# A nanobody on the surface of a GCN5 acetyltransferase: mutations and their predicted effects

The surface that this nanobody covers is a patchwork of a helix end, two loops and a strand. His41 and Lys42 of the target lie at a helix, with Pro44 and Asn45 in the loop beyond. Val65 sits on a strand, Pro67 follows it, and Cys73, Gln74 and Pro75 form another loop. Glu107 and Asn108 belong to a second helix, which leads into Leu109. The patch is mostly greasy, with exposed backbone groups that can take part in hydrogen bonds.

The target is the N-acetyltransferase GCN5 from Paenibacillus, possibly one domain of it. Enzymes of this family transfer acetyl groups from acetyl-CoA. Every structure and every binding outcome described below is computed, and none has been measured in an experiment.

Target sequence: MDIKVRMAKKDDAFELSELFVEFIGTRSNIEKIQYQLDLLHKQPNYYVAVACLEEKVVGTAMGIVCPDIVGECQPYLLVENVVVSSVYQGSGIGKKLMNALEDFAMENLCSYIILASSKNREQAHRFYESIGYEGTKRGFIKRI

Starting nanobody sequence: EVQLVESGGGLVQAGGSLRLSCVASGIILSISQNAWYRQPPGNERDWVATIFGDITAYADSVKGRFTVSRDNAKNTLYLQMNSLEPEDTATYYCWDLYKNIWGQGTLVTVSS

The predicted pose of the binder on its target:
Amino acid sequence: MDIKVRMAKKDDAFELSELFVEFIGTRSNIEKIQYQLDLLHKQPNYYVAVACLEEKVVGTAMGIVCPDIVGECQPYLLVENVVVSSVYQGSGIGKKLMNALEDFAMENLCSYIILASSKNREQAHRFYESIGYEGTKRGFIKRI
Amino acid sequence: EVQLVESGGGLVQAGGSLRLSCVASGIILSISQNAWYRQPPGNERDWVATIFGDITAYADSVKGRFTVSRDNAKNTLYLQMNSLEPEDTATYYCWDLYKNIWGQGTLVTVSS
Repeated sequence: MDIKVRMAKKDDAFELSELFVEFIGTRSNIEKIQYQLDLLHKQPNYYVAVACLEEKVVGTAMGIVCPDIVGECQPYLLVENVVVSSVYQGSGIGKKLMNALEDFAMENLCSYIILASSKNREQAHRFYESIGYEGTKRGFIKRI
Repeated sequence: EVQLVESGGGLVQAGGSLRLSCVASGIILSISQNAWYRQPPGNERDWVATIFGDITAYADSVKGRFTVSRDNAKNTLYLQMNSLEPEDTATYYCWDLYKNIWGQGTLVTVSS
């Protein structure tokens, strides 16, 4: 498979909404996604990556460069919204997405990358550990 | 009034050199993180170089040819571009991480 990773464009909104059904269980608002992609495209501290098989979007991940106030105030990368189509899982798509985000972190002099994965997602945990992430921290979520 | 203003672009022959400047107001460059980006005609924006304190990073395509630096007294970021190639033709922008702002850009055209 020839998987290409690139920055998301507003025209990817429909296919992203289809991927996000696997992520959140419901359809996303396509018009709002288009608007957000246009806004985020202008902000170099955001990178919304899409993995494409030819022209079809088969995965996505988002990286955010966050300024910090600890130590030398070196930024870090927050990773969110990692979704790979279940049809194409096991094809190295997740690794390609994370490699692109790691390149983005290095471009921005990030000292570390952080993400959260639900405790009950053992396959995802094994994947992240296989590419060098440590599962030694505990995450908490509170709905507002 | 937070602003970044790029200058120093122009037409240059392949193999030539240019120095771009980015003058900041409302931002103290010596304590911020800044980057140069470029947008070739009809193409997506490409990262060129980043500077934070004494730390720098460069895109592979410019490594060894371009140097990012800063003059703290003038609050100015520089991009020294040597051994220019036609593929370096683009509008060059400076960017500040903390304020998340761009300059207006300066056009560099490298003729063969």

Binder residues are numbered sequentially along this chain. In the starting model, Gln33 of CDR1 and Thr50, Phe52 and Ile55 of CDR2 face the Cys73–Pro75 loop and the Glu107–Leu109 segment. Trp95, Leu97 and Tyr98 of CDR3 cover Pro44, Asn45, Val65, Pro67 and Pro75. Framework residues Tyr37, Arg45, Trp47 and Trp102 complete the contact. Each mutation is made on the template, meaning the best design so far.

## Isoleucine in place of Thr56

Thr56 lies in CDR2 but has no lasting contact with the target. Our calculations indicate that isoleucine in place of Thr56 favors complex formation with the target, and this design becomes the template. Ile56 makes no lasting contact either, so the contacts do not explain the gain.

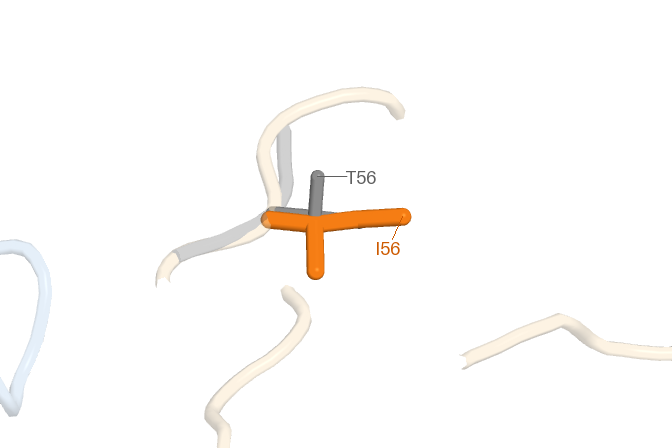
Isoleucine in place of Thr56, with the old side chain in gray and the new one in orange; no target residue is close enough to be drawn. The close-ups each come from a single predicted structure, whose polar contacts are dashed; the discussion ignores those that don't recur across predictions.

## Valine in place of Gln33

Gln33, in CDR1, rests against the target's Pro75 and Leu109, and its side chain hydrogen-bonds to the backbone of Asn108. Owing to valine in place of Gln33, the complex is predicted to weaken, and the template stays as it is. Val33 keeps only Pro75. Nearby, Phe52 loses Cys73 and Leu97 loses Pro67, while Thr50 gains Asn108 and Tyr98 gains a hydrogen bond to the backbone of Cys73. A likely reason is that valine has no polar group to replace the lost hydrogen bond.

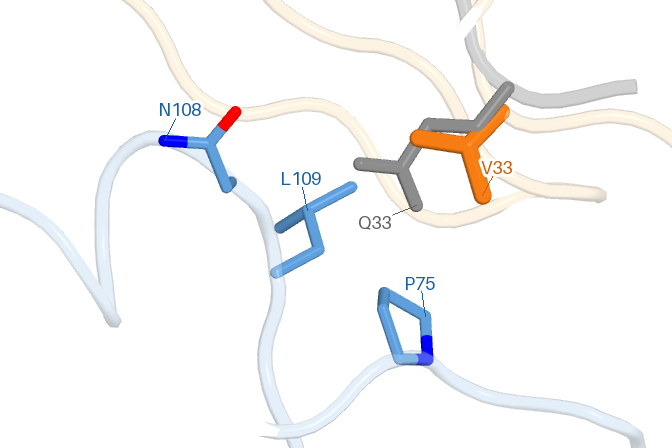
Valine in place of Gln33, near the target's Pro75, Asn108 and Leu109.

## Alanine in place of Thr50

Thr50, in CDR2, hydrogen-bonds through its side chain to the backbone of Glu107 and lies against Leu109. If this binder is edited to carry alanine in place of Thr50, it is predicted to bind the target much less strongly, so the design is dropped. The model no longer settles on a dependable placement for the complex, which leaves no new contacts to interpret. Alanine lacks the hydroxyl needed for the hydrogen bond, and that probably contributes.

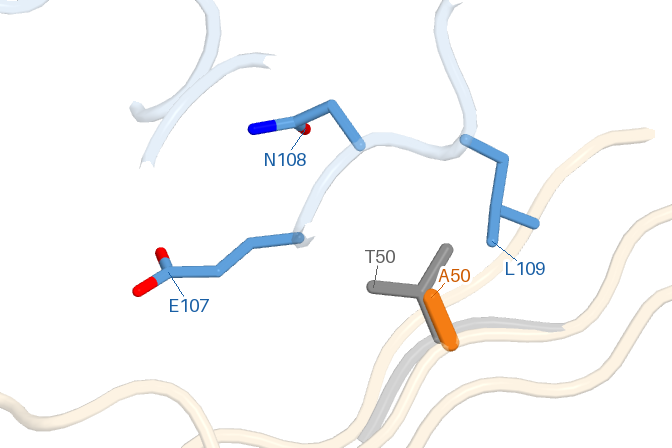
Alanine in place of Thr50, near the target's Glu107, Asn108 and Leu109.

## Valine in place of Leu97

Leu97, in CDR3, is nestled among the target's Val65, Pro67 and Pro75. The Leu97-to-valine substitution is predicted to reduce affinity for the target, and the template is unchanged. The binder shifts on the surface, leaving Val97 with only slight contact to Pro44 and Asn108. Trp47, Phe52 and Ile55 pick up Met106, Pro75 and Gln74 respectively, but Gln33 loses Pro75, Tyr37 loses Pro44 and Glu44 loses a hydrogen bond to His41. Valine is greasy too, but shorter, so it may simply fill this spot poorly.

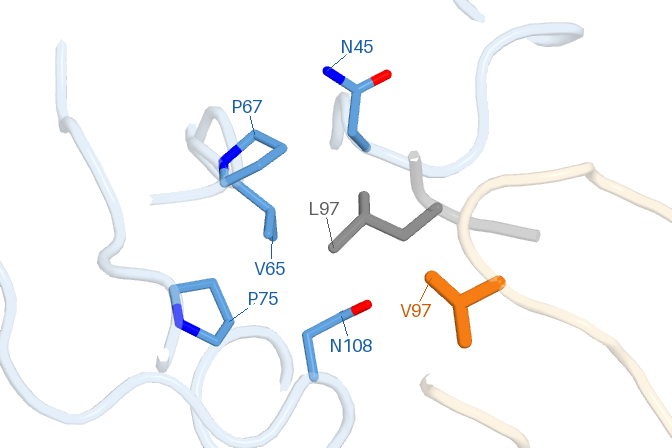
Valine in place of Leu97, near the target's Asn45, Val65, Pro67, Pro75 and Asn108.

## Leucine in place of Ile55

Ile55, in CDR2, lies against the target's Leu109. If leucine in place of Ile55 is engineered into this binder, the target is expected to find it a tighter partner, and the design becomes the new template. Leu55 keeps Leu109 and adds Gln74, while Leu97 exchanges Pro75 for Asn45. The two side chains are equally greasy and differ only in shape, so the extra contact with Gln74 may account for part of the gain.

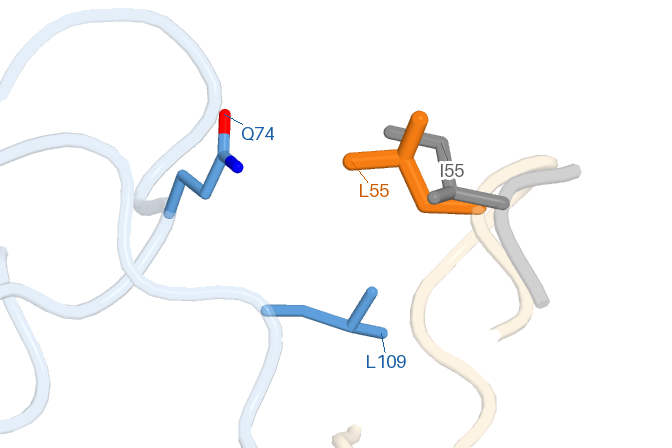
Leucine in place of Ile55, near the target's Gln74 and Leu109.

## Aspartate in place of Ala57

Ala57, near the end of CDR2, makes only light contact with the target's Met106, Glu107 and Leu109. Our calculations indicate that aspartate in place of Ala57 strongly disfavors complex formation with the target, and the template is kept. Asp57 lightly touches Met106 and Leu109 but not Glu107, and Leu97 loses Asn45. The likely problem is a negative charge placed beside greasy side chains and close to the acidic Glu107.

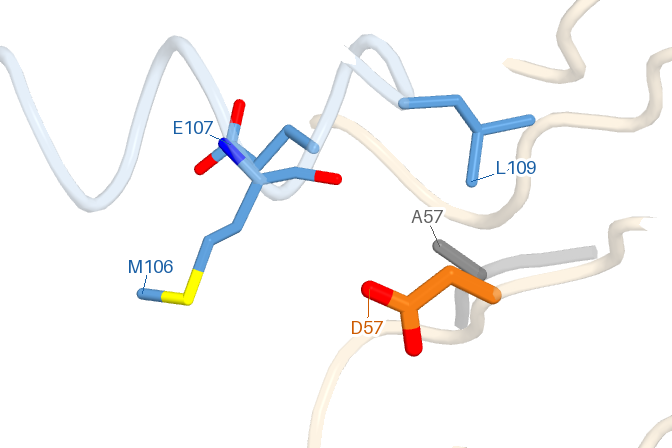
Aspartate in place of Ala57, near the target's Met106, Glu107 and Leu109.

## Aspartate in place of Gln33

In the current template, Gln33 sits against the target's Pro75 and hydrogen-bonds to the backbone of Asn108. Owing to aspartate in place of Gln33, the complex is predicted to weaken greatly, and the design is set aside. Asp33 has only glancing contact with Pro75, Asn108 and Leu109, and the hydrogen bond is gone. Leu97 regains Pro75, but Leu55 loses Gln74. Aspartate is both shorter and charged, and either property could hurt at this position.

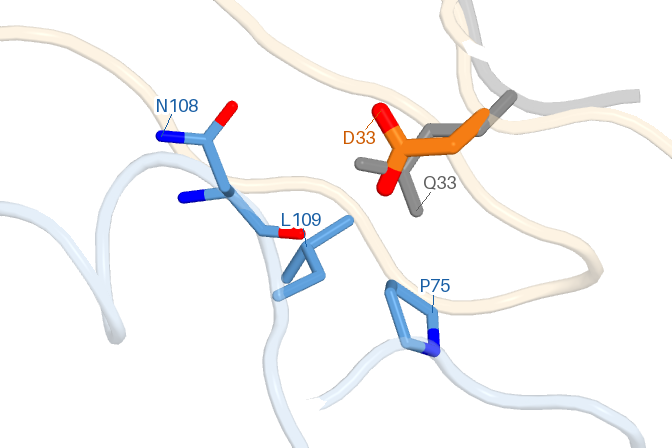
Aspartate in place of Gln33, near the target's Pro75, Asn108 and Leu109.

## Leucine in place of Asn100

Asn100, in CDR3, lies at the edge of the interface and only grazes the target's Gln43 and Pro44. If this binder is edited to carry leucine in place of Asn100, it is predicted to bind the target more strongly, and the mutation is carried forward in the template. Leu100 merely grazes Asn45, and Trp95 loses its own contact with that residue. Nothing in these contacts accounts for the improvement.

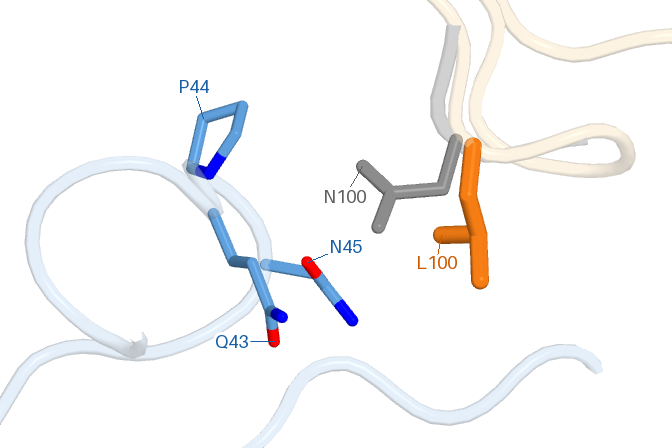
Leucine in place of Asn100, near the target's Gln43, Pro44 and Asn45.

## Threonine in place of Leu97

Leu97 now rests on the target's Val65 and Pro67. The Leu97-to-threonine substitution is predicted to reduce affinity for the target sharply, and the template stands. Thr97 keeps just a faint contact with Val65, although Tyr98 gains a hydrogen bond to the backbone of Cys73. Threonine is shorter and more polar than leucine, which probably suits this greasy site badly.

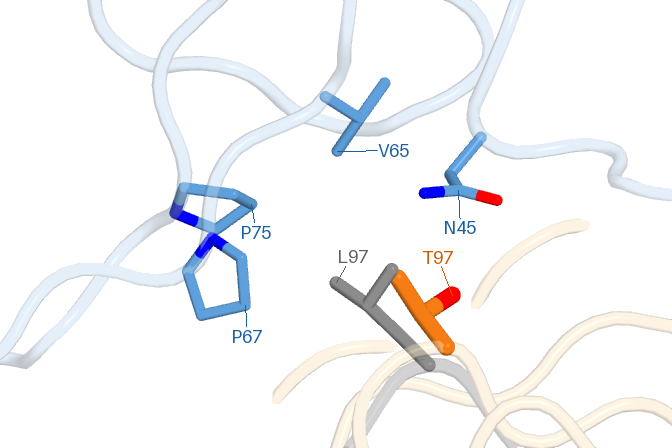
Threonine in place of Leu97, near the target's Asn45, Val65, Pro67 and Pro75.

## Asparagine in place of Gln33

Gln33 still hydrogen-bonds to the backbone of the target's Asn108. If asparagine in place of Gln33 is engineered into this binder, the target is expected to find it a looser partner, so the template does not change. Asn33 only brushes Pro75 and Asn108, without the hydrogen bond, and Phe52 loses Pro75. Asparagine has the same amide group on a shorter side chain, so reach seems to matter as well as polarity.

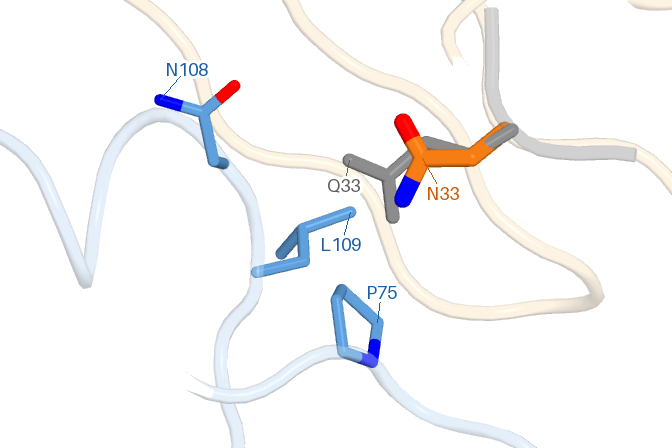
Asparagine in place of Gln33, near the target's Pro75, Asn108 and Leu109.

## Valine in place of Ile51

Ile51, in CDR2, has slight contact with the target's Leu109. Our calculations indicate that valine in place of Ile51 is roughly neutral toward complex formation with the target, and the template is retained. Val51 touches Leu109 just as lightly, while Phe52 loses Pro75. The change removes little from a residue that contributes little direct contact, which fits the small effect.

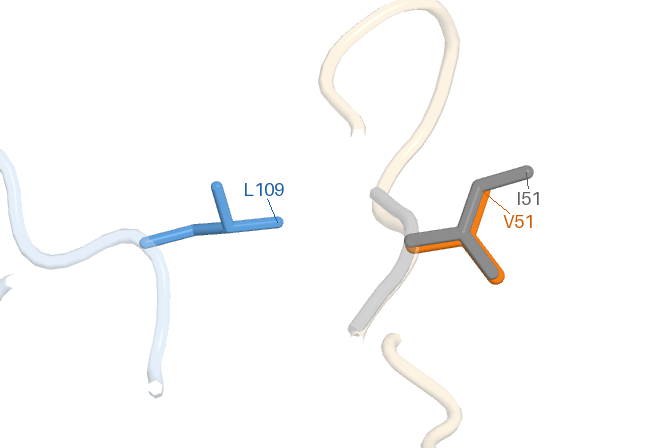
Valine in place of Ile51, near the target's Leu109.

## Threonine in place of Asn34

Asn34, in CDR1, has no lasting contact with the target. Owing to threonine in place of Asn34, the complex is predicted to stay about as strong as before, and the template is retained. Thr34 makes no lasting contact either. Thr50 loses Asn108, apparently at little cost.

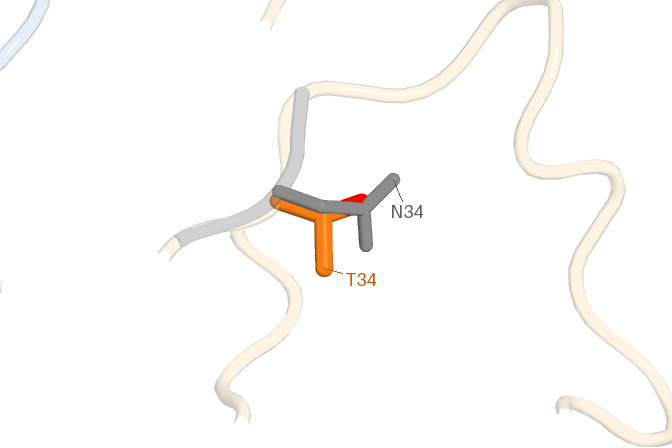
Threonine in place of Asn34; no target residue is close enough to be drawn.

## Phenylalanine in place of Leu97

Leu97 again starts out against the target's Val65 and Pro67. If this binder is edited to carry phenylalanine in place of Leu97, it is predicted to bind the target less strongly, and the design is not adopted. Phe97 keeps Val65 and gains Asn45 and Asn108, but gives up Pro67. The larger, flat ring may fit less well than leucine, even though it touches more residues.

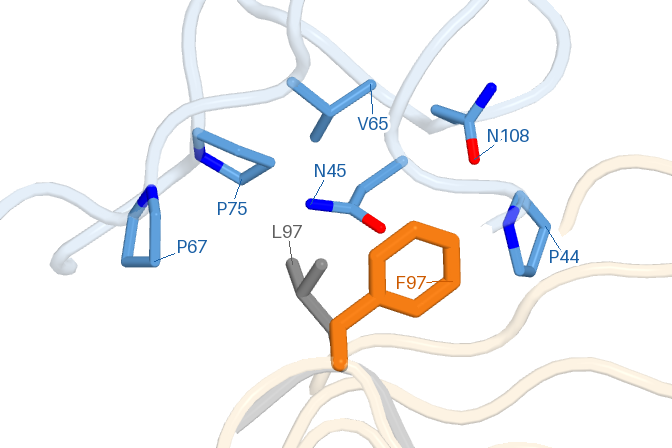
Phenylalanine in place of Leu97, near the target's Pro44, Asn45, Val65, Pro67, Pro75 and Asn108.

## Serine in place of Thr50

Thr50 hydrogen-bonds to the backbone of the target's Glu107 and lies against Asn108 and Leu109. The Thr50-to-serine substitution is predicted to reduce affinity for the target, and the template remains. Ser50 keeps the hydrogen bond and Leu109 but loses Asn108. Phe52, Trp95 and Leu97 gain Leu109, Asn45 and Pro75 respectively, while Leu55 loses Gln74. Serine lacks threonine's methyl group, so the hydroxyl alone appears not to be enough.

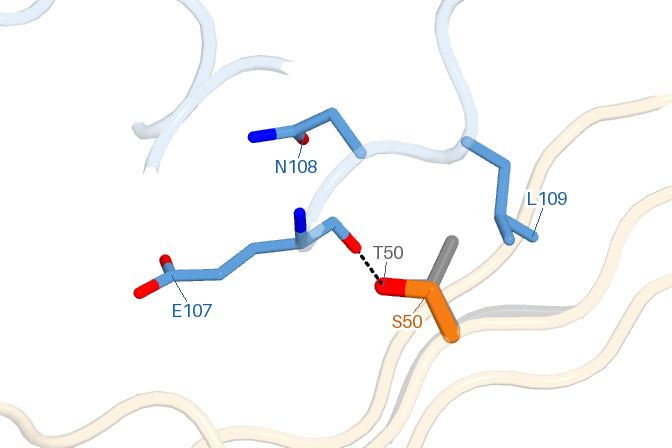
Serine in place of Thr50, near the target's Glu107, Asn108 and Leu109.

## Methionine in place of Phe52

Phe52, in CDR2, covers the target's Cys73, Gln74 and Pro75. If methionine in place of Phe52 is engineered into this binder, the target is expected to find it a looser partner, and the template is kept. Met52 holds Gln74 and Pro75 but loses Cys73. Thr50 also loses Asn108, and Leu55 loses Gln74. Methionine is greasy but has no aromatic ring, which may be what this loop misses.

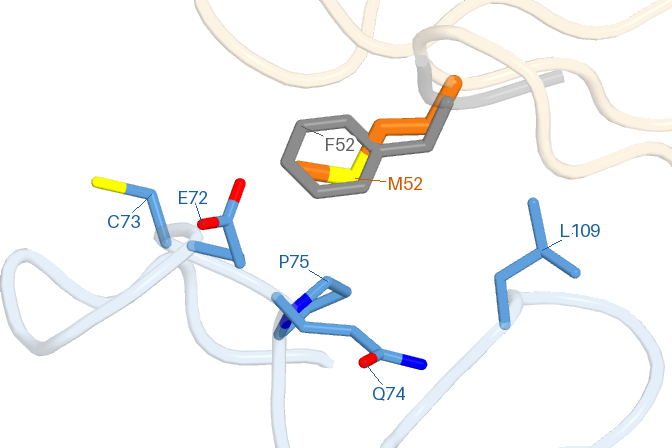
Methionine in place of Phe52, near the target's Glu72, Cys73, Gln74, Pro75 and Leu109.

## The best design

The best design carries isoleucine at 56, leucine at 55 and leucine at 100. It is predicted to bind far more strongly than the starting nanobody, and its modelled interface is confident.

Final nanobody sequence: EVQLVESGGGLVQAGGSLRLSCVASGIILSISQNAWYRQPPGNERDWVATIFGDLIAYADSVKGRFTVSRDNAKNTLYLQMNSLEPEDTATYYCWDLYKLIWGQGTLVTVSS

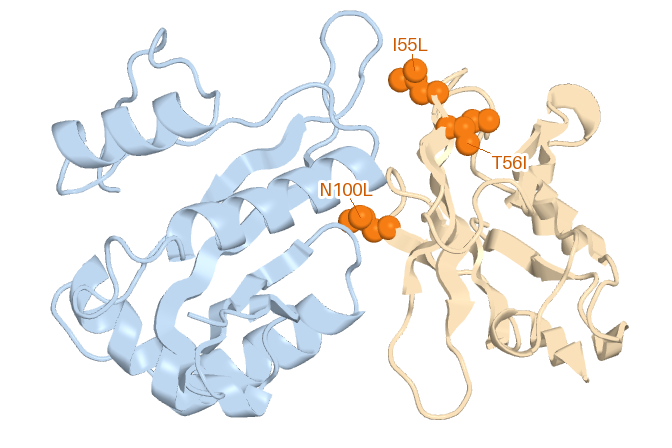
The whole final complex, with the target in pale blue, the binder in pale orange and the side chains that differ from the start as orange spheres.

## What this target wants from a binder

The predictions favor a binder that matches the target's greasy patches and also satisfies a few backbone groups. At 33 they favor glutamine, long enough and polar enough to reach the backbone of Asn108; valine, asparagine and aspartate all fare worse, aspartate by a wide margin. At 50 they favor threonine, whose hydroxyl and methyl both seem useful, since serine loses ground and alanine loses far more.

At 97 leucine is favored against Val65 and Pro67, over shorter valine, more polar threonine and bulkier phenylalanine. Position 52 favors phenylalanine over methionine beside the Cys73–Pro75 loop, and 55 favors leucine over isoleucine near Gln74 and Leu109. At 57, small alanine is preferred to aspartate, so a negative charge beside Glu107 is best avoided.

Isoleucine at 56 and leucine at 100 are also favored, for reasons the contacts leave open. Positions 34 and 51 tolerate the one change tried at each. The framework contacts of Tyr37, Glu44, Arg45, Trp47 and Trp102, and those of Trp95 and Tyr98 in CDR3, recur in the final model, but none of these residues is mutated, so their importance remains an inference from the structure.